# Editing a minibinder against acetyltransferase YpeA

The target is acetyltransferase YpeA from Micrococcus luteus.

Target sequence: MTADRAAAPAATPDAAPAAVVVRTATAADTDGIVAVWDAVFPEYNDPAAPQRHPRGSIERKLAWDDMLWVAERDGRIVGTVLGGYDGHRGWLYSLAVLPELRGLGVARRLVRAAEERLAAEGCPRVNVQVYSHNAEGVAFWETLGYANGPIFNLARSLL

Starting binder: SDAERRLVATARPIGEQVARERGLEVAEIDLLRDLSGDLYANVTFSRNGKRVDNIWVYPEERR

Predicted complex (target, then binder):
Amino acid sequence: MTADRAAAPAATPDAAPAAVVVRTATAADTDGIVAVWDAVFPEYNDPAAPQRHPRGSIERKLAWDDMLWVAERDGRIVGTVLGGYDGHRGWLYSLAVLPELRGLGVARRLVRAAEERLAAEGCPRVNVQVYSHNAEGVAFWETLGYANGPIFNLARSLL
Amino acid sequence: SDAERRLVATARPIGEQVARERGLEVAEIDLLRDLSGDLYANVTFSRNGKRVDNIWVYPEERR
Repeated sequence: MTADRAAAPAATPDAAPAAVVVRTATAADTDGIVAVWDAVFPEYNDPAAPQRHPRGSIERKLAWDDMLWVAERDGRIVGTVLGGYDGHRGWLYSLAVLPELRGLGVARRLVRAAEERLAAEGCPRVNVQVYSHNAEGVAFWETLGYANGPIFNLARSLL
Repeated sequence: SDAERRLVATARPIGEQVARERGLEVAEIDLLRDLSGDLYANVTFSRNGKRVDNIWVYPEERR
């Protein structure tokens, strides 16, 4: 969240109605995905941030599988979610929606499309990680049926 | 319903454009509800008679 945001009002009230398409990404979507990530994850330009090279990450993911979704509205990429199934559990990452499109259900729709695909792969459970201080993120996932478990999340850098 | 009819009318040209861009054909358009109960059109594509991909089209909605 947030920073110098537009903690101001939600998306502009005069945005024209338009259908939202949720689909897997292709390489042609790379610029749009980067634009969404730049707008939502301001840490991208921070040298300490783990997403310093978004184009490389997108390229590697698309070569790995097709579990990268975009939401498109009026020919513009407005949201993303990245998924994976490691044969044991599903995972979702990089859920992002442009601030001006928030409140329209775009994030929910991205998650539901990714979940449907994971279920079709036989995945029995989907996990997400949410920063401990991000109460809004936790609340969002809870509205979709995700629950916090009695499990520590532990990580180690391999770089 | 009228909402369903409008959604199909919206989804068909979108699906046809995606099909042209990808060298695919539109095989089917189905009205479904996702796990949250939101209505969408699932546009399924084919290549040489084999189903190969799909997109989800959600209706124009503001609130």

Every structure and binding outcome here comes from prediction, and nothing has been measured.

## The pairing strand and neighbouring loops

Step 1. Binder Asp34 rests against target Arg112, while binder Val57 only grazes target Ala19, Val20 and Val21. What does D34E/V57F do?

Result: Predicted affinity falls sharply, and the binder cannot be placed reliably, so no contacts explain why. The parent, meaning the best design so far, remains the starting binder.

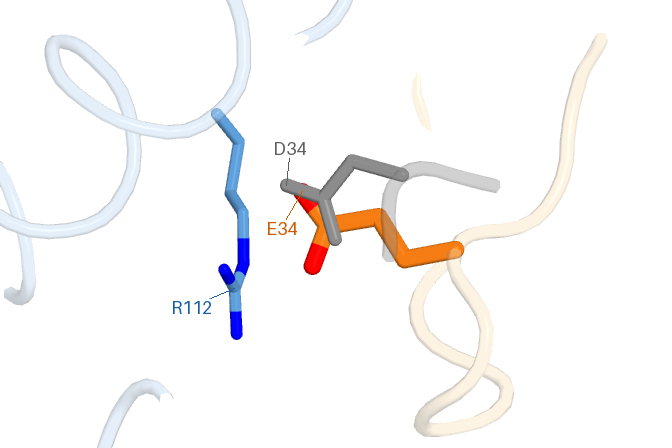
D34E laid onto the parent's pose near target Arg112, with the old side chain gray, the new one orange and target residues blue. Here and below, any dashes link polar atoms that lie close in one sampled model; the text counts only contacts that most of the models share.

Step 2. Binder Tyr58 pairs its backbone with target Val20 and lies against target Val22 and Arg109, the latter also salt-bridged to binder Glu61. How does Y58W/E61Y fare?

Result: There is a large fall in predicted affinity, with no dependable pose. Extra bulk or the loss of an acid could be responsible. The parent stays.

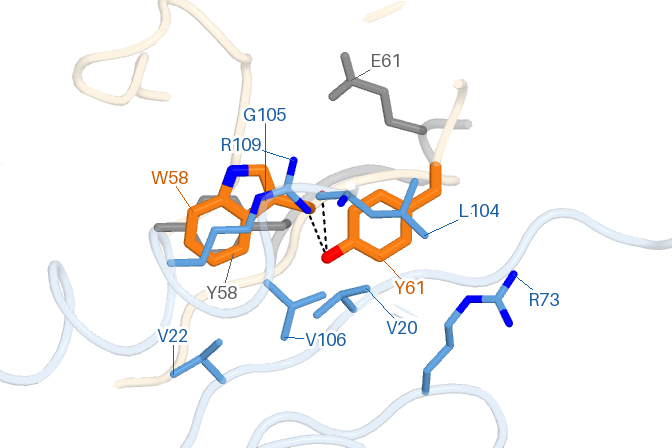
Y58W/E61Y among target residues including Val20, Val22, Leu104 and Arg109.

Step 3. Binder Ser36 touches target Arg108 and hydrogen-bonds to target Arg112. What follows from S36W/Y58D, which also removes the ring lying on target Val22 and Arg109?

Result: Predicted affinity falls steeply, the binding position is uncertain, and both edits are dropped. Aspartate may be a poor cover for a nonpolar valine.

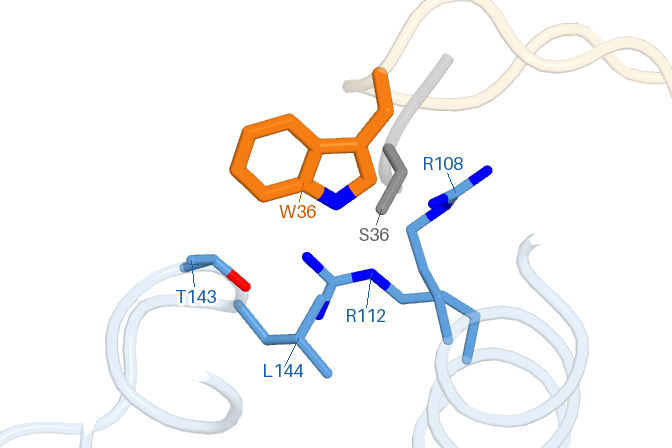
S36W laid onto the parent's pose beside target Arg108, Arg112, Thr143 and Leu144.

Step 4. Binder Arg62 touches target Pro17 and hydrogen-bonds to the backbone of target Ala15. What if it changes along with Ser36, in S36W/R62V?

Result: Predicted affinity falls, so the parent stands. Trp36 contacts target Arg108, Arg112 and Leu144 without the serine's hydrogen bond, and Val62 shifts to target Arg109. The lost hydrogen bonds may outweigh the new packing.

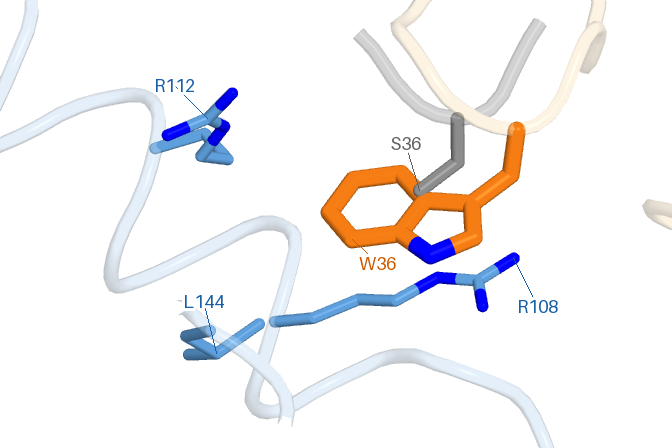
S36W near target Arg108, Arg112 and Leu144, with the parent laid onto the new pose.

Step 5. Binder Trp56 pairs its backbone with target Val22 and leans on the target helix at Arg112, Ala113 and Glu116. Binder Pro59 skims target Ala18 and Ala19. What comes of W56F/P59A?

Result: The pair is discarded as predicted affinity falls. Both positions keep their partners, but binder Leu35 loses its contact with target Arg112, and binder Ser36 its hydrogen bond. A smaller ring or a looser backbone may unsettle these neighbours.

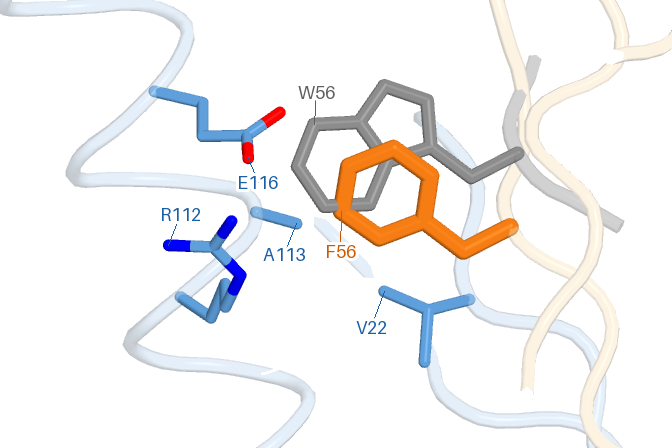
W56F against target Val22, Arg112, Ala113 and Glu116.

Step 6. Binder Val57 brushes the target strand, while binder Tyr58 sits on target Val22 and Arg109. What happens when V57Y/Y58L moves the tyrosine back one place?

Result: Predicted affinity falls far below the parent's, no credible pose emerges, and neither edit is kept. Adjacent strand side chains point opposite ways, so Tyr57 probably cannot stand in for Tyr58.

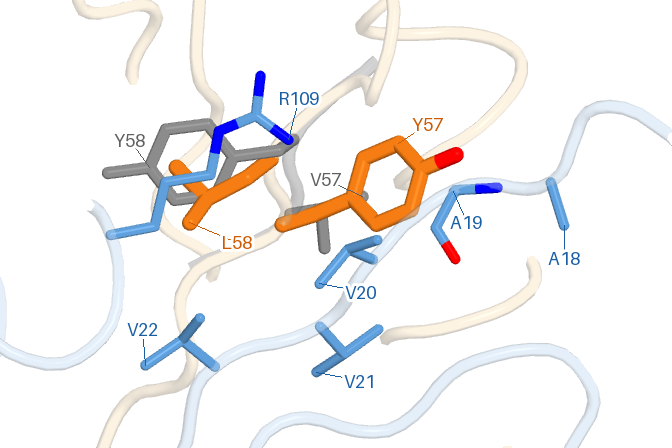
V57Y/Y58L laid onto the parent's pose along target Ala18 to Val22 and Arg109.

## The binder's helix and tail

Step 7. In the binder's helix, Val8 has no lasting target contact and Ile14 meets target Val21. Where does V8I/I14A lead?

Result: It leads to a fall in predicted affinity, and the parent is retained. Ala14 hardly reaches target Val21. Lost hydrophobic packing is the likely cost, though the two edits are not separated.

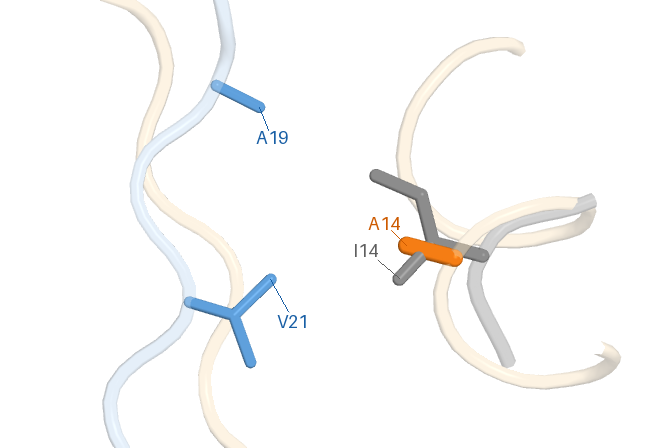
I14A beside target Ala19 and Val21.

Step 8. Binder Glu60 lies along target Pro17, Ala18 and Ala19, and binder Glu61 forms a salt bridge with target Arg109. What about E60D/E61P?

Result: Predicted affinity rises, and this becomes the parent. Asp60 gains a backbone hydrogen bond with target Ala18 and a salt bridge with target Arg73, despite the like charge of target Asp74 nearby. Pro61 trades the old bridge for contact with target Leu104, and binder Arg62 bonds to the backbone of target Glu100. Together, a shorter acid and a rigid proline may seat the tail better.

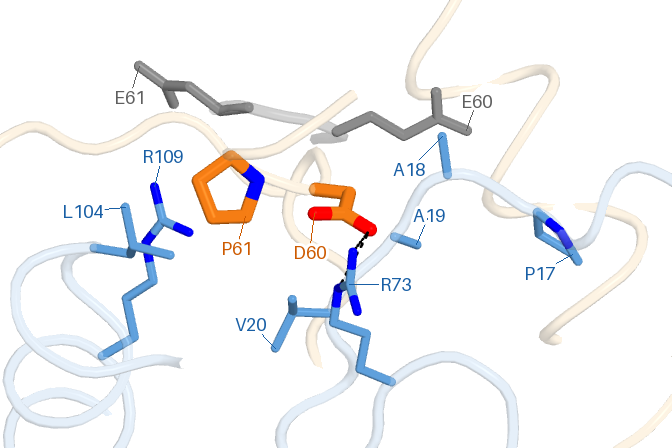
E60D/E61P with target residues including Ala18, Arg73, Leu104 and Arg109.

## The strand and its flanks

Step 9. Binder Arg22 sits near the similarly charged target Arg23, and binder Trp56 reaches the target helix. What is the effect of R22T/W56V?

Result: A steep fall in predicted affinity rules the pair out. Thr22 removes the like-charge encounter, but Val56 keeps only its backbone bond to target Val22. Valine seems too short to reach the helix.

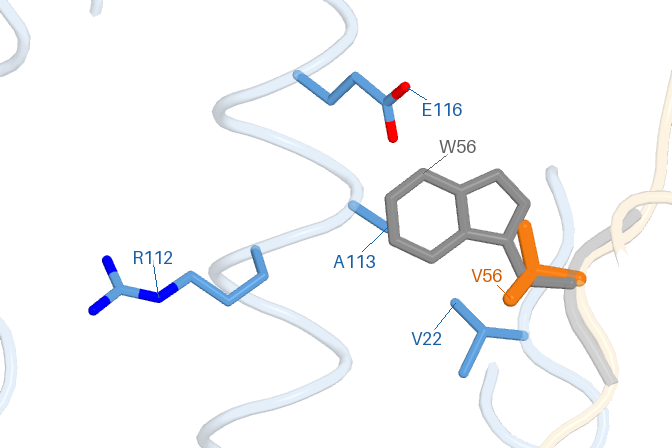
W56V with target Val22, Arg112, Ala113 and Glu116.

Step 10. Binder Ser36 meets target Arg108 and Arg112, and binder Tyr58 covers target Val22 and Arg109. What if S36Y/Y58W enlarges both?

Result: Predicted affinity falls a long way, leaving the parent in place. Trp58 keeps the tyrosine's partners, whereas Tyr36 touches only target Arg108, and binder Asp34 moves from target Arg112 to Arg108. Releasing target Arg112 may be the cost.

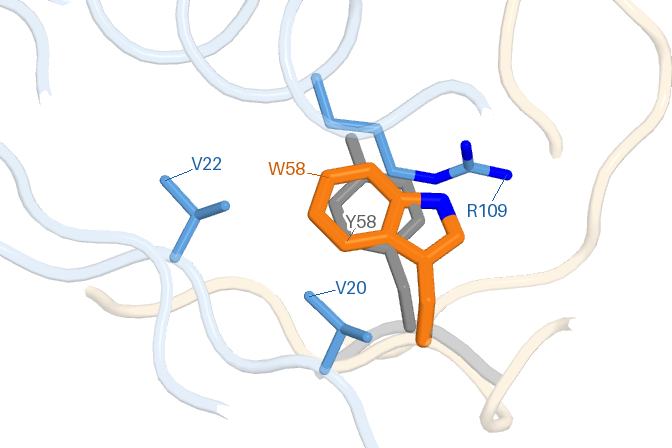
Y58W against target Val20, Val22 and Arg109.

Step 11. Binder Ile14 contacts target Pro17 and Val21, and binder Ile55 contacts target Val21 and Arg23. How does I14Y/I55V compare?

Result: Predicted affinity falls, and the edits are set aside. Tyr14 gains a hydrogen bond to target Glu72 but leaves target Pro17, while Val55 keeps its partners. The isoleucines may simply fit around target Val21 more closely.

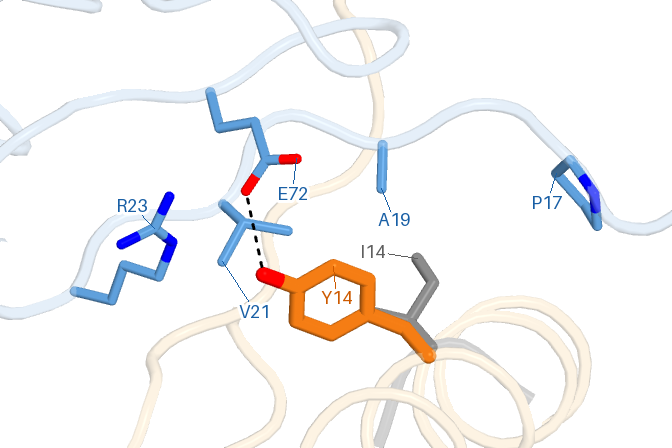
I14Y near target Pro17, Ala19, Val21, Arg23 and Glu72.

Step 12. Binder Leu35 leans on target Arg112, and binder Tyr58 on target Val22 and Arg109. What does L35S/Y58W bring?

Result: The parent holds, because predicted affinity falls. Trp58 again keeps the same partners, but Ser35 makes no steady contact, and binder Ser36 lets go of both target arginines. The leucine may help position this loop.

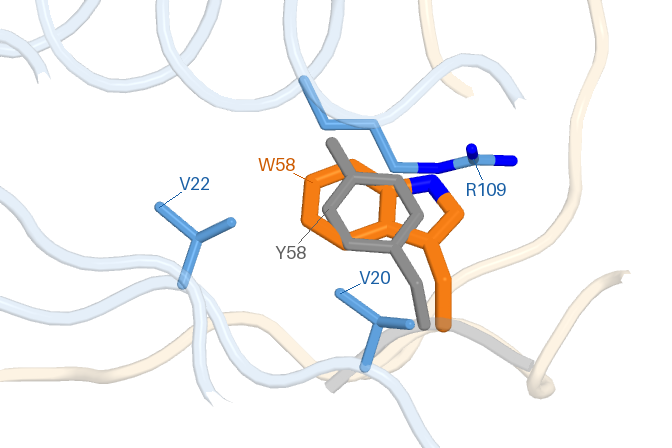
Y58W beside target Val20, Val22 and Arg109.

## The periphery

Step 13. Binder Leu32 and Arg51 lie in strands, neither in steady contact with the target. What do you expect from L32K/R51P?

Result: Predicted affinity rises, and both edits are carried forward. Neither new residue engages the target, so the contacts do not explain the gain. An effect on the binder's own fold is possible.

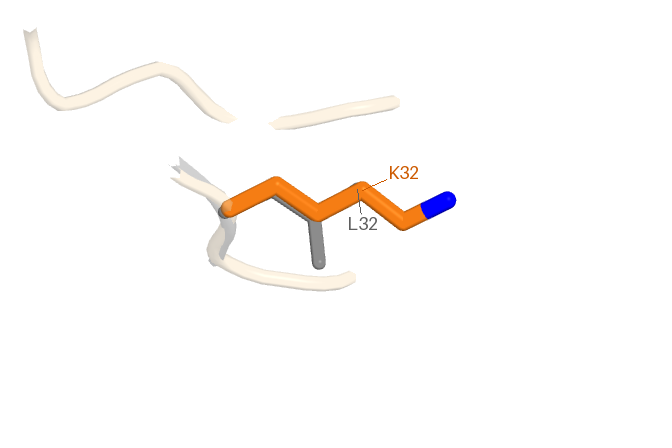
L32K, with no target residue close enough to be drawn.

Step 14. In this parent, binder Thr10 rests on target Pro17, and binder Asp53 grazes target Thr24. How does T10S/D53P turn out?

Result: Predicted affinity falls, and neither edit survives. Ser10 loses target Pro17, and Pro53 merely brushes target Asp66. Either the missing methyl group or a proline at this point in the strand could account for it.

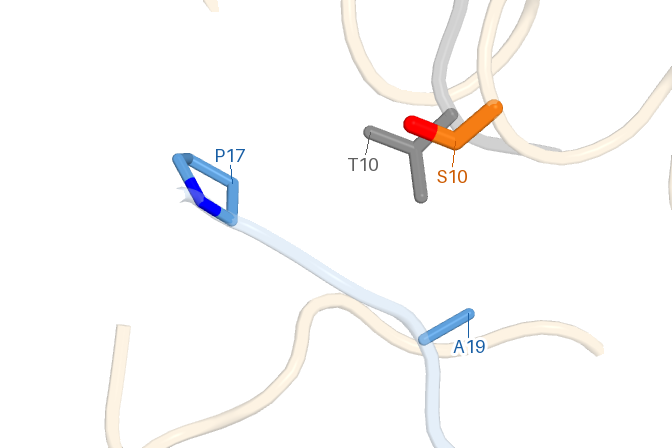
T10S near target Pro17 and Ala19.

## The target's helical face

Step 15. With binder Thr10 on target Pro17, and binder Ser36 bonded to target Arg112, what does T10M/S36Y do?

Result: Predicted affinity falls heavily, and the parent is unchanged. Met10 spreads over target Pro17, Ala18 and Ala19, while Tyr36 touches target Arg108 and Leu144. As in steps 4 and 10, the lost serine hydrogen bond is a plausible cause.

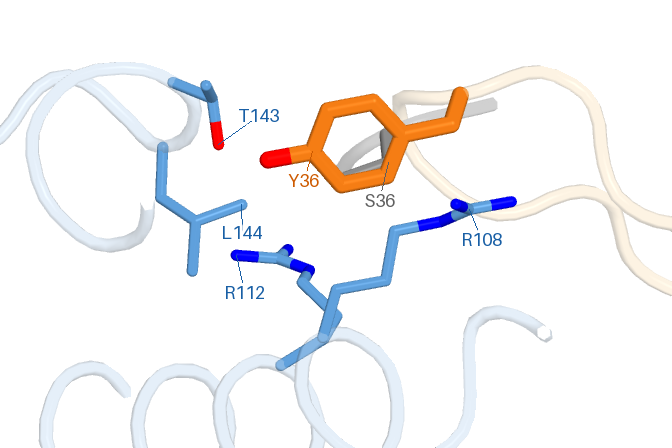
S36Y beside target Arg108, Arg112, Thr143 and Leu144.

Step 16. Binder Asp34 touches target Arg112, and binder Trp56 lies against target Arg112, Ala113 and Glu116. What happens with D34N/W56R?

Result: A rise in predicted affinity makes this the parent. Asn34 still touches target Arg112. Arg56 keeps the backbone bond to target Val22 and the contact with target Ala113, and adds a salt bridge to target Glu116, which binder Leu35 now also engages. Binder Asp38 loses its bridge to target Arg109. Arginine plausibly supplies both reach and a complementary charge, though Asn34 may share the credit.

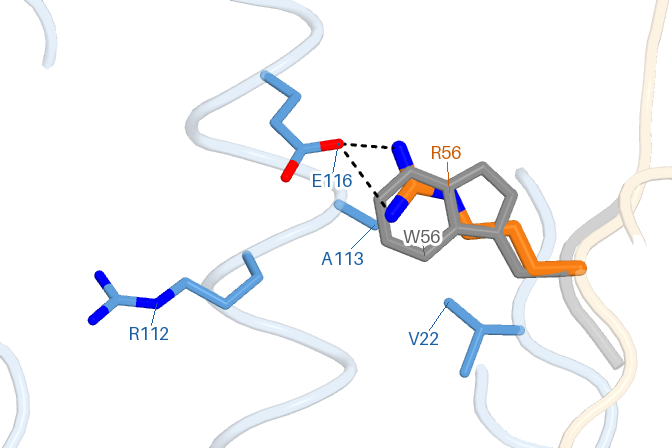
W56R with target Val22, Arg112, Ala113 and Glu116.

## The whole interface

The best design combines E60D/E61P, L32K/R51P and D34N/W56R, and its predicted affinity is far above the starting binder's.

Final sequence: SDAERRLVATARPIGEQVARERGLEVAEIDLKRNLSGDLYANVTFSRNGKPVDNIRVYPDPRR

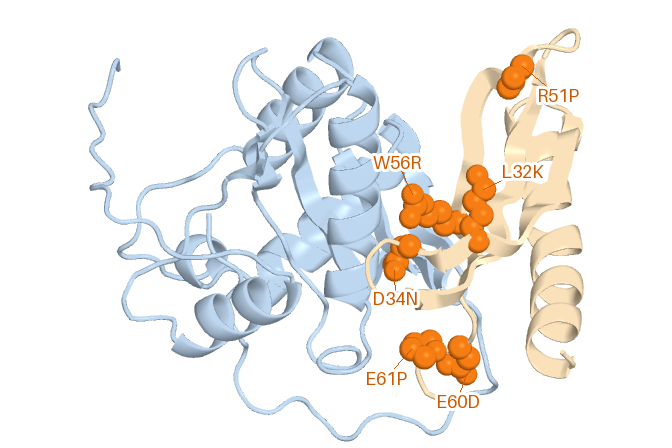
The final complex, with the target pale blue, the binder pale orange and side chains that differ from the start as orange spheres.

What does YpeA want from a binder? The edits all come in pairs, so preferences at single positions are inferences. The predictions favor a binder strand whose backbone pairs with target Val22 and Val20 through positions 56 and 58. They favor tyrosine at 58 and a long side chain at 56, with arginine able to meet target Glu116. Isoleucines at binder positions 14 and 55 cover target Val21.

Along the target helix, the favored binder keeps Asn34, Leu35 and a small, hydrogen-bonding Ser36 against target Arg112, with binder Asp38 bridging to target Arg108. In the tail, binder Asp60 pairs with target Arg73, and binder Pro61 rests on target Val20 and Leu104.

The predictions argue against aromatic residues at binder position 36, against replacing Tyr58, and against trimming the side chains at 10, 14, 35 or 56.